Scientist: How does an antibody grip a helical surface where acidic side chains lie among arginines and small nonpolar patches? Covering a charge costs it water, so something has to compensate. The target is EspC, an excreted virulence factor from Actinomycetes.

Its sequence: MSRASSLAAAADYLSEAVRGLAGAARLLDHAGVLGGADSARDLHGRAESLHTDISLAASVAHRAERPEFYDESGRWVGRTDGTEKS

The starting antibody Fv: VH: QVQLVQSGAEVKKPGSSVKVSCKASGGKSSSPSSHWVRQAPGQGLEWMGIIRFGRNLKYYNQRFKGRVTITADESTSTAYMELSSLRSEDTAVYYCARRNSGSESVNPLDVWGQGTLVTVSS VL: DIVMTQTPLSLSVTPGQPASISCRSSQSLQTRSGYNYLHWYLQKPGQSPQLLIYEASNRASGVPDRFSGSGSGTDFTLKISRVEAEDVGVYYCMQTKQFPWTFGQGTKLEIK

Predicted starting complex, target first:
């Protein structure tokens, strides 16, 4: 499994976690378990942040592993280094 | 809830640069990132790039050939997009957008700024 | 980049009649759990885009139930069961599976 494929798969699992934690927070609020709901919202926020990080890393790795899909101008036809401007 | 307020319209000459600001107000920003999208007159939406707050991670649409730079000032809750070497085809409305806090979905853009018209005239 | 293709590009509908808009992606947008990285937006005249449907089939908060989304993988549909005057604008699908994020070309809906 390539690095880009592994990161993309990890992002998919993280998206499931984000959904599950949001659902848990809603149900705990409904049940009146307010401490648990607050904890679930905190975990949800952290899972969202990690999902963002891993999704970005997956796209950068995909660009680096598939240079034929980005050209010299960085257009989607291939690119070798994945370098971004900061 | 959170509102995104952008800087005002600009008229620019070809070859110059423009920097558009996007300030989050009316609440806390808990979104991990800010996005930029543009729309040329009579045309569709085009995603330009993302900045991930706190980690200074960025990803740009390569269609802009390195002409776009996205930055953020977390102390003022403001994101910036700078487009350099302007051409007439860069005339467009530029939007900032974010994910609202507490959403069940990952990565939908459900909070948008009002848009900033940038006109590039020769 | 993932290419998003909408059909039709323009649609003229008599009020009260249904409307249907198709969106196809060049790659599957489906997760391992069967959720899809596909969202629908409406841009009303003179306004910023607004989220209508997220993850193919979930209505965003405040969106009337006459709007529904369906499909999976590469083929997605937005339906309006009874078009109203306030529904005019341009509809876009958007994928969030892979950066750069990409939109369909848009479908302009007008009232006859």
């Amino acid at each position: 499994m390539s690095r880009a494929s592994s990161l993309a798969a990890a992002a998919d699992y993280l998206s499931e976690a984000v959904r599950g934690l949001a659902g848990a927070a809603r149900l705990l609020d409904h049940a009146g378990v307010l401490g648990g709901a607050d904890s679930a919202r905190d975990l949800h926020g952290r899972a969202e942040s990690l999902h963002t990080d891993i999704s970005l890393a997956a796209s950068v790795a995909h660009r680096a592993e598939r240079p034929e899909f980005y050209d010299e101008s960085g257009r989607w036809v291939g690119r070798t280094d994945g370098t971004e401007k900061s | 809830q959170v509102q995104l307020v952008q800087s005002g319209a600009e008229v620019k000459k070809p070859g110059s640069s423009v920097k558009v600001s996007c300030k989050a107000s009316g609440g806390k920003s808990s979104s991990p990132s800010s996005h930029w999208v543009r729309q040329a007159p009579g045309q569709g939406l085009e995603w330009m790039g993302i900045i991930r707050f706190g980690r200074n991670l960025k990803y740009y649409n390569q269609r802009f050939k390195g002409r776009v730079t996205i930055t953020a000032d977390e102390s003022t809750s403001t994101a910036y997009m700078e487009l350099s070497s302007l051409r007439s085809e860069d005339t467009a409305v530029y939007y900032c957008a974010r994910r609202n806090s507490g959403s069940e979905s990952v990565n939908p853009l459900d909070v948008w700024g009002q848009g900033t018209l940038v006109t590039v005239s020769s | 980049d993932i290419v998003m293709t909408q059909t039709p590009l323009s649609l003229s509908v008599t009020p009260g009649q249904p409307a249907s808009i198709s969106c196809r992606s060049s790659q599957s947008l489906q997760t391992r759990s069967g959720y899809n990285y596909l969202h629908w937006y409406l841009q009303k005249p003179g306004q910023s885009p607004q989220l209508l449907i997220y993850e193919a089939s979930n209505r965003a908060s405040g969106v009337p139930d006459r709007f529904s989304g369906s499909g999976s993988g590469t083929d997605f549909t937005l339906k309006i069961s009874r078009v109203e005057a306030e529904d005019v604008g341009v509809y876009y699908c958007m994928q969030t599976k892979q950066f750069p994020w990409t939109f369909g070309q848009g479908t302009k809906l007008e009232i006859k």

Colleague: Nothing here is measured; all structures and effects on binding are computed. Numbering is sequential along each chain.

Scientist: The first variant has heavy-chain leucine 57 to threonine, with light-chain serine 33 to threonine and glutamine 98 to leucine. How does it stack up against the start?

Colleague: Ahead in predicted binding, so it becomes the incumbent, the design we build on. Light-chain Leu98 rests against target His62, which glutamine only grazes. Light-chain Thr33 trades a hydrogen bond to target Glu16 for added packing on Tyr13, while heavy-chain Thr57 keeps touching target Leu56. Better packing may explain the gain, but no substitution is isolated.

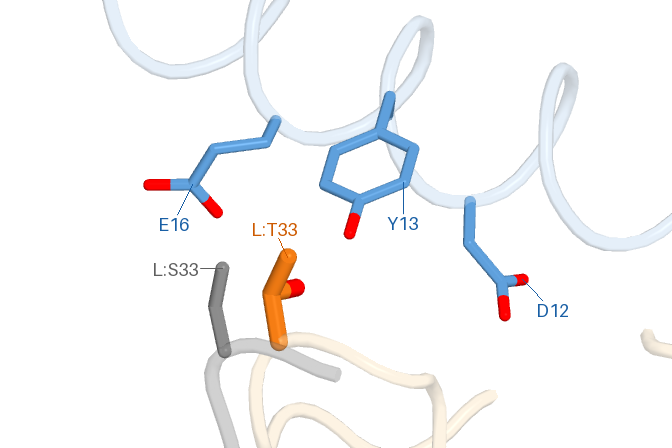
Light-chain serine 33 to threonine, with the old side chain gray, the new one orange, and target Asp12, Tyr13 and Glu16 blue. Here and below, any dashes link polar atoms that lie close in one sampled model; some don't hold up in repeat predictions, and the text doesn't count them.

Scientist: Where does a variant with heavy-chain arginine 55 to tyrosine and arginine 99 to proline stand?

Colleague: Far behind the incumbent, by prediction. These arginines form salt bridges with target Asp53 and Glu48, respectively. The variant cannot be placed reliably, so its contacts are unknown, but neither replacement is charged, and proline may also distort the loop.

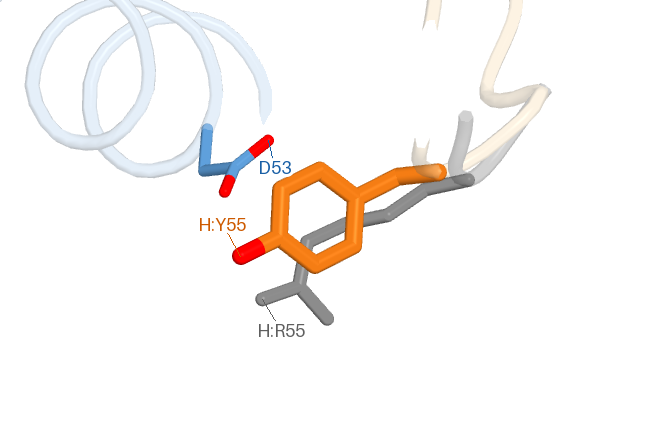
Heavy-chain arginine 55 to tyrosine near target Asp53, with the variant laid onto the earlier pose.

Scientist: Is heavy-chain arginine 99 to glycine with light-chain arginine 32 to isoleucine worth it?

Colleague: Probably not; binding is predicted to fall. Light-chain Ile32 preserves the contacts with target Ala9 and Asp12 and adds Tyr13. Heavy-chain Gly99 gives up the salt bridge to target Glu48, which seems the likelier cost.

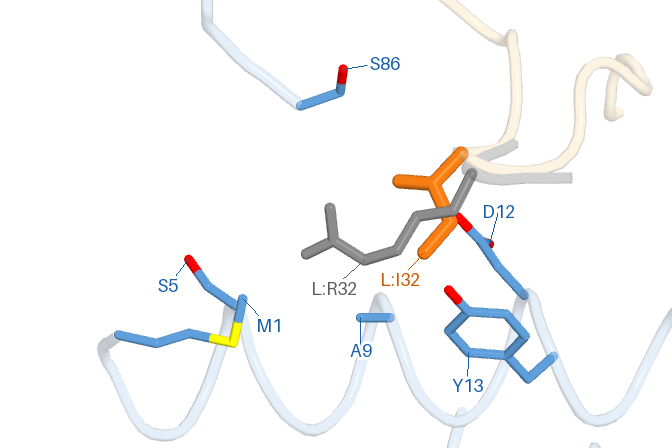
Light-chain arginine 32 to isoleucine beside target Ala9, Asp12 and Tyr13.

Scientist: How does heavy-chain proline 32 to lysine with light-chain threonine 31 to glutamine compare in affinity?

Colleague: It is predicted to outperform the incumbent, and both substitutions carry forward. Heavy-chain Lys32 still touches target Glu48 and Ser49, exchanging Thr52 for Gly45. Light-chain Gln31 stays against target Asp12, which gains a salt bridge from light-chain Arg32. Positive charge near both acids plausibly helps.

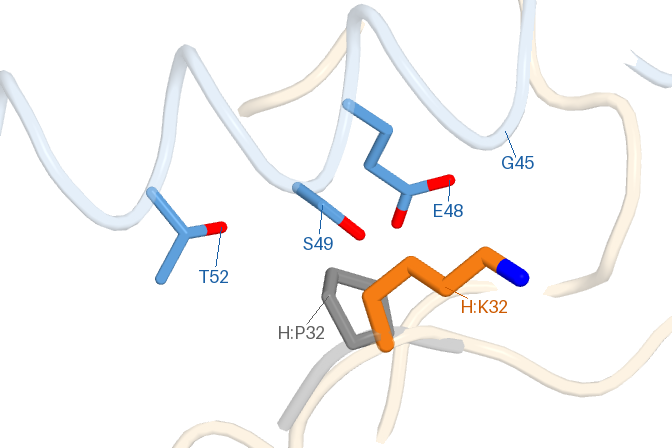
Heavy-chain proline 32 to lysine among target Gly45, Glu48, Ser49 and Thr52.

Scientist: How does heavy-chain lysine 32 to glutamine plus arginine 99 to valine stack up?

Colleague: Behind the incumbent in predicted binding. Gln32 merely brushes the target residues that lysine lies against, and Val99 cannot make the salt bridge to target Glu48. That acid loses two positive neighbours, probably to the design's cost.

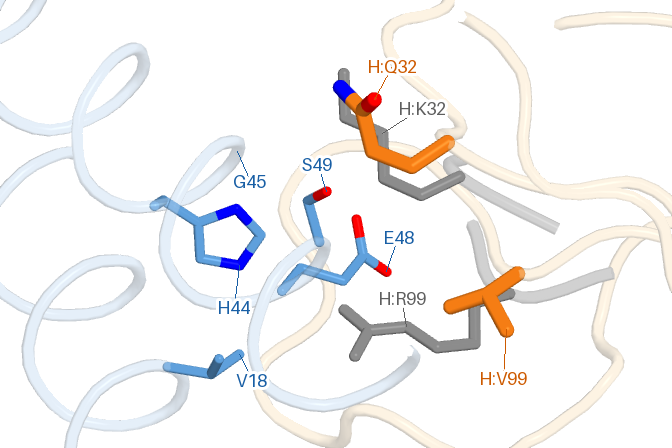
Heavy-chain lysine 32 to glutamine and arginine 99 to valine near target Gly45, Glu48 and Ser49.

Scientist: Where does heavy-chain arginine 55 to tyrosine stand when paired with light-chain arginine 32 to histidine?

Colleague: The prediction puts it far behind. Heavy-chain Tyr55 finds no lasting contact to replace the salt bridge to target Asp53. Light-chain His32 keeps a backbone hydrogen bond to target Asp12 but loses that salt bridge too. Leaving both acids less well paired may explain the drop.

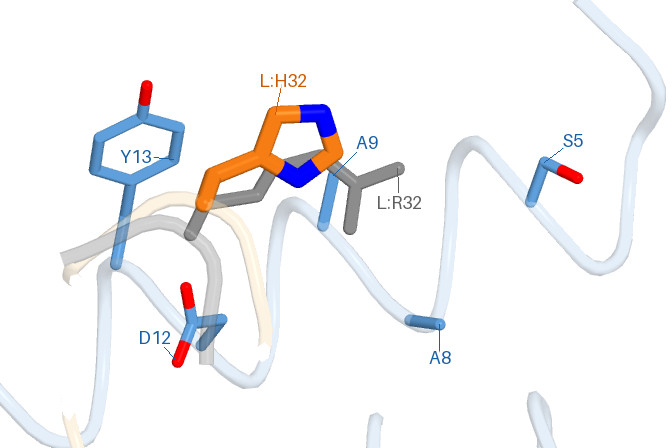
Light-chain arginine 32 to histidine beside target Ala9, Asp12 and Tyr13.

Scientist: Light-chain threonine 33 to alanine and leucine 98 to aspartate: worth it?

Colleague: Probably not; a large fall in binding is predicted. In the incumbent, Thr33 hydrogen-bonds to target Glu16, and alanine lacks the hydroxyl for that. Asp98 gains a hydrogen bond to target Ser59 but loses leucine's packing against Ser59 and His62. One bond may not repay the cost of partly burying a carboxylate.

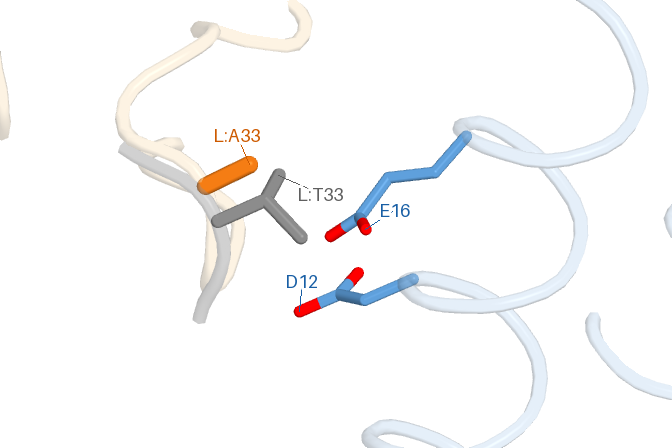
Light-chain threonine 33 to alanine near target Asp12 and Glu16.

Scientist: Take heavy-chain arginine 55 to serine and glycine 102 to arginine, with light-chain serine 28 to tryptophan and glutamate 55 to asparagine. How does its affinity compare?

Colleague: It is expected to fall far short. No trustworthy pose emerges, so only the old contacts offer clues. The variant removes the charges that pair heavy-chain Arg55 with target Asp53 and light-chain Glu55 with target Arg19. The added bulk could matter too.

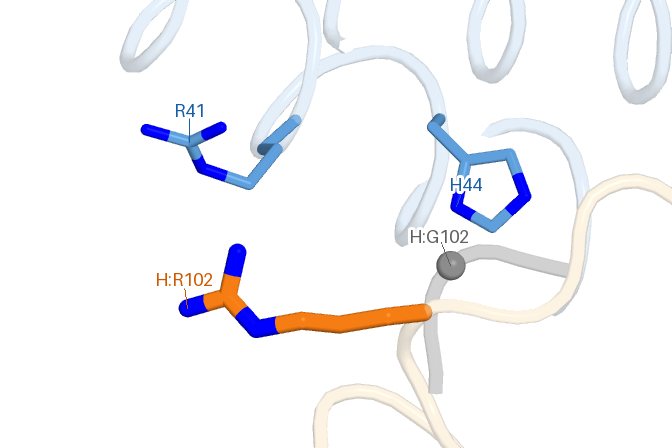
Heavy-chain glycine 102 to arginine with target Arg41 and His44.

Scientist: How does heavy-chain lysine 32 to histidine stack up, combined with light-chain glutamine 31 to threonine, arginine 32 to histidine and threonine 33 to serine?

Colleague: Behind the incumbent, as modelled. Light-chain Thr31 and Ser33 preserve their contacts with target Asp12 and Glu16, but light-chain His32 drops both the salt bridge and the backbone hydrogen bond to Asp12. Heavy-chain His32 bonds to the backbone of target Gly45 and leaves Glu48. Again, weaker charge pairing is a reasonable suspect.

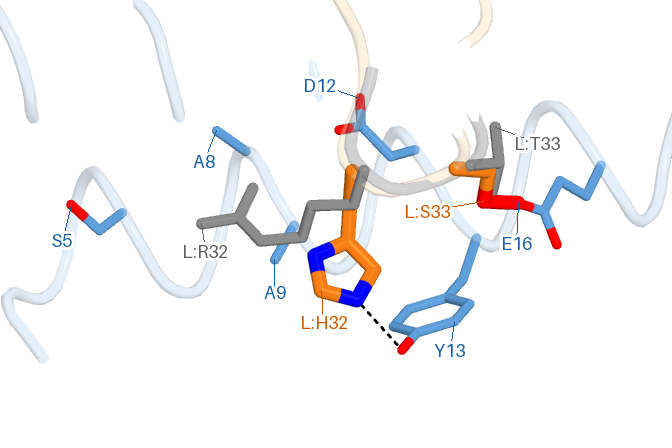
Light-chain arginine 32 to histidine and threonine 33 to serine near target Asp12, Tyr13 and Glu16.

Scientist: Where does heavy-chain lysine 32 to leucine stand, alongside light-chain glutamine 27 to histidine, arginine 32 to histidine and tyrosine 35 to glutamate?

Colleague: Its predicted binding trails the incumbent's. Light-chain His27 gains packing with target Trp76 and Glu84, but the Asp12 salt bridge goes, and heavy-chain Leu32 meets target Glu48 without a charge. Light-chain Glu35 still touches target Arg19 but loses Glu16, which it might repel, and light-chain Thr33 loses its hydrogen bond there.

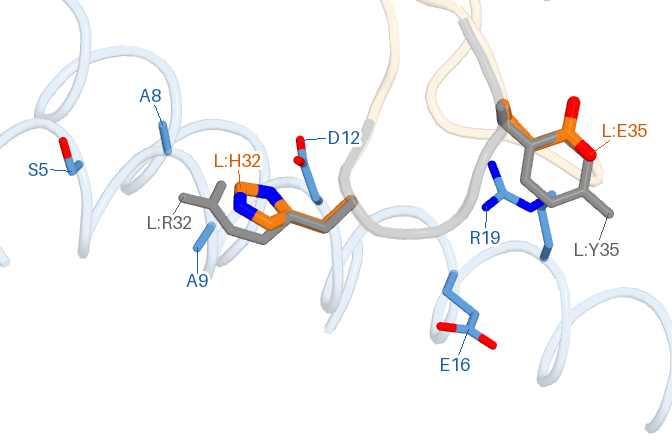
Light-chain arginine 32 to histidine and tyrosine 35 to glutamate near target Asp12, Glu16 and Arg19.

Scientist: Are light-chain serine 28 to lysine and phenylalanine 99 to leucine worth making?

Colleague: Probably not; predicted binding drops sharply. Position 28 has no stable target contact either way. Phe99 covers target Ser55, Leu56 and Ser59, whereas leucine loses Ser55 and the backbone hydrogen bond to Ser59, and the pose shifts. The broad ring may help seat the antibody.

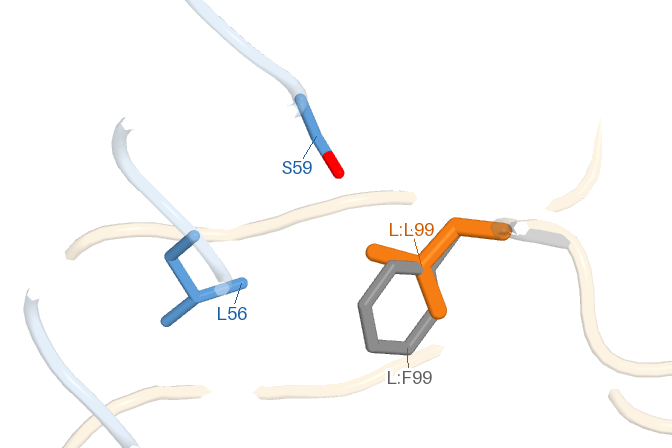
Light-chain phenylalanine 99 to leucine beside target Leu56 and Ser59, with the old binder laid onto the new pose.

Scientist: How does affinity compare for heavy-chain glycine 102 to tyrosine with light-chain arginine 32 to histidine, tyrosine 37 to arginine and lysine 97 to arginine?

Colleague: It outperforms the incumbent in the prediction, and all four are kept. Target Asp12 loses its salt bridge from light-chain position 32 and its hydrogen bond from position 37, but light-chain Arg97 now forms a salt bridge with it, where lysine has no steady contact. Light-chain Gln31 also gains a hydrogen bond to target Glu16, while heavy-chain Tyr102 makes no persistent contact. Histidine may be tolerable here because the acid has a new partner, though the credit cannot be divided.

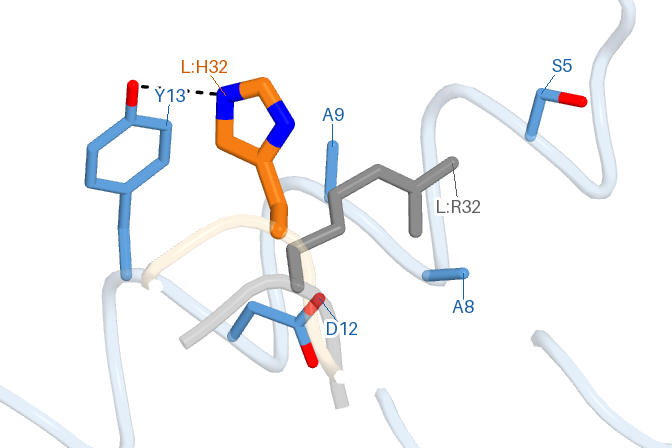
Light-chain arginine 32 to histidine with target Ala9, Asp12 and Tyr13.

Scientist: How do heavy-chain serine 33 to tyrosine and asparagine 107 to isoleucine, with light-chain glutamine 31 to threonine, stack up?

Colleague: Behind the new incumbent in computed binding. Heavy-chain Tyr33 adds hydrogen bonds to target Asp53 and the Ser49 backbone, and heavy-chain position 107 remains uninvolved. But light-chain Thr31 loses glutamine's bonds to target Ser15 and Glu16, and the pose moves, bringing light-chain Arg37 near target Arg19. Those losses and the like charges may outweigh the gains.

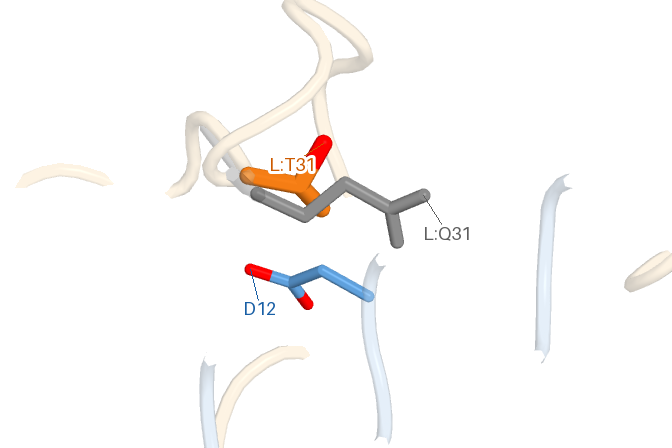
Light-chain glutamine 31 to threonine beside target Asp12, with the old binder laid onto the new pose.

Scientist: Consider heavy-chain serine 31 to glycine and valine 106 to threonine, with light-chain histidine 32 to arginine and arginine 37 to tyrosine. Worth it?

Colleague: Probably not; weaker binding is expected. Light-chain Tyr37 regains its hydrogen bond to target Asp12, though light-chain Arg32 recovers no salt bridge. Heavy-chain Gly31 hardly reaches the target. Heavy-chain Thr106 keeps valine's packing and bonds to target Ser15, and heavy-chain Lys32 gains a salt bridge to target Glu48. Light-chain Gln31 loses its bond to target Glu16, but the contacts don't clearly explain the decline.

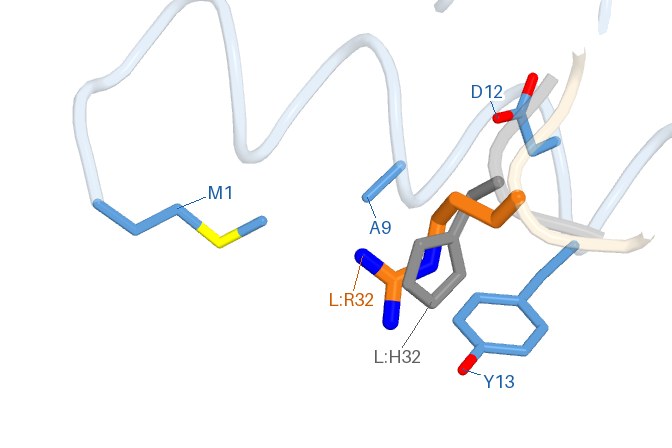
Light-chain histidine 32 to arginine near target Ala9, Asp12 and Tyr13.

Scientist: Where does a variant stand with heavy-chain serine 31 to tyrosine, lysine 32 to arginine and arginine 52 to tyrosine, plus light-chain glutamate 55 to aspartate?

Colleague: Far behind, by prediction. Light-chain Asp55 retains the salt bridge to target Arg19, and heavy-chain Tyr31 newly meets target Gly45 and Arg46. However, heavy-chain Arg32 disengages, and heavy-chain Tyr52 lies against target Glu48 and Ser49 without arginine's bridge to Asp53. Packing around target Leu56 also thins. Aromatic contact seems a poor exchange for these.

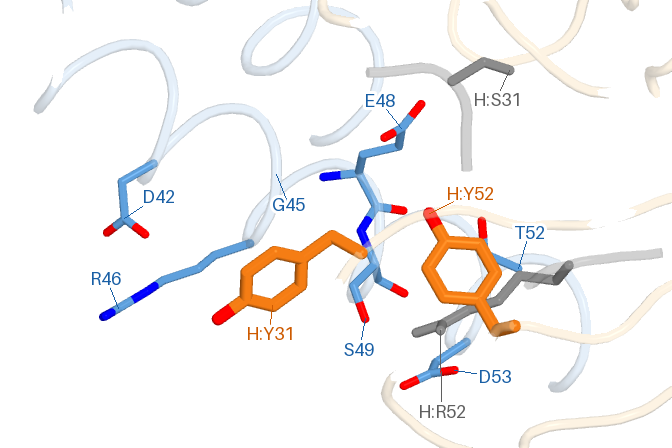
Heavy-chain arginine 52 to tyrosine and serine 31 to tyrosine near target Gly45, Arg46, Glu48, Ser49 and Asp53.

Scientist: Which design is best overall?

Colleague: The variant that introduces light-chain Arg97, predicted to bind far better than the start, with a confidently modelled interface. It carries heavy-chain Lys32, Thr57 and Tyr102, and light-chain Gln31, His32, Thr33, Arg37, Arg97 and Leu98.

Its sequence: VH: QVQLVQSGAEVKKPGSSVKVSCKASGGKSSSKSSHWVRQAPGQGLEWMGIIRFGRNTKYYNQRFKGRVTITADESTSTAYMELSSLRSEDTAVYYCARRNSYSESVNPLDVWGQGTLVTVSS VL: DIVMTQTPLSLSVTPGQPASISCRSSQSLQQHTGYNRLHWYLQKPGQSPQLLIYEASNRASGVPDRFSGSGSGTDFTLKISRVEAEDVGVYYCMQTRLFPWTFGQGTKLEIK

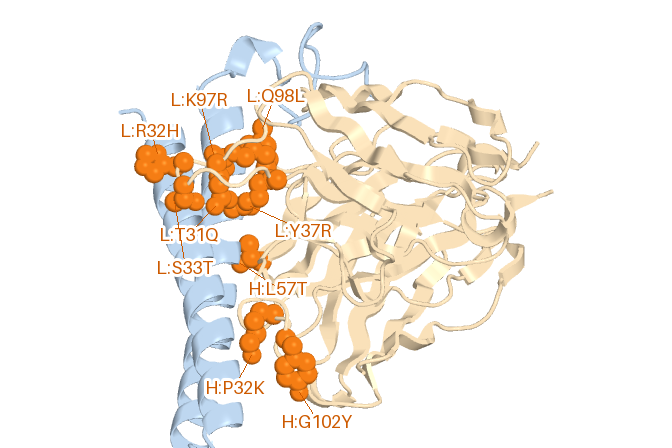
The whole final complex, with the target pale blue, the binder pale orange, and side chains that differ from the start as orange spheres.

Scientist: So what does this target want from a binder?

Colleague: The predictions favor positive partners for its acids: heavy-chain Arg52 and Arg55 for target Asp53, heavy-chain Arg99 with Lys32 nearby for target Glu48, and a light-chain arginine, here Arg97, for target Asp12. Target Arg19 and Arg26 pair with light-chain Glu55 and heavy-chain Glu104.

They also favor hydrogen-bonding side chains at light-chain 31 and 33, facing target Ser15 and Glu16, and nonpolar ones at light-chain 98 and 99, the latter aromatic, along target Ser55 to His62. They disfavor removing a salt bridge without replacing it, putting an acid at light-chain 98, or shrinking light-chain Phe99. Because every variant combines substitutions, each preference remains an inference.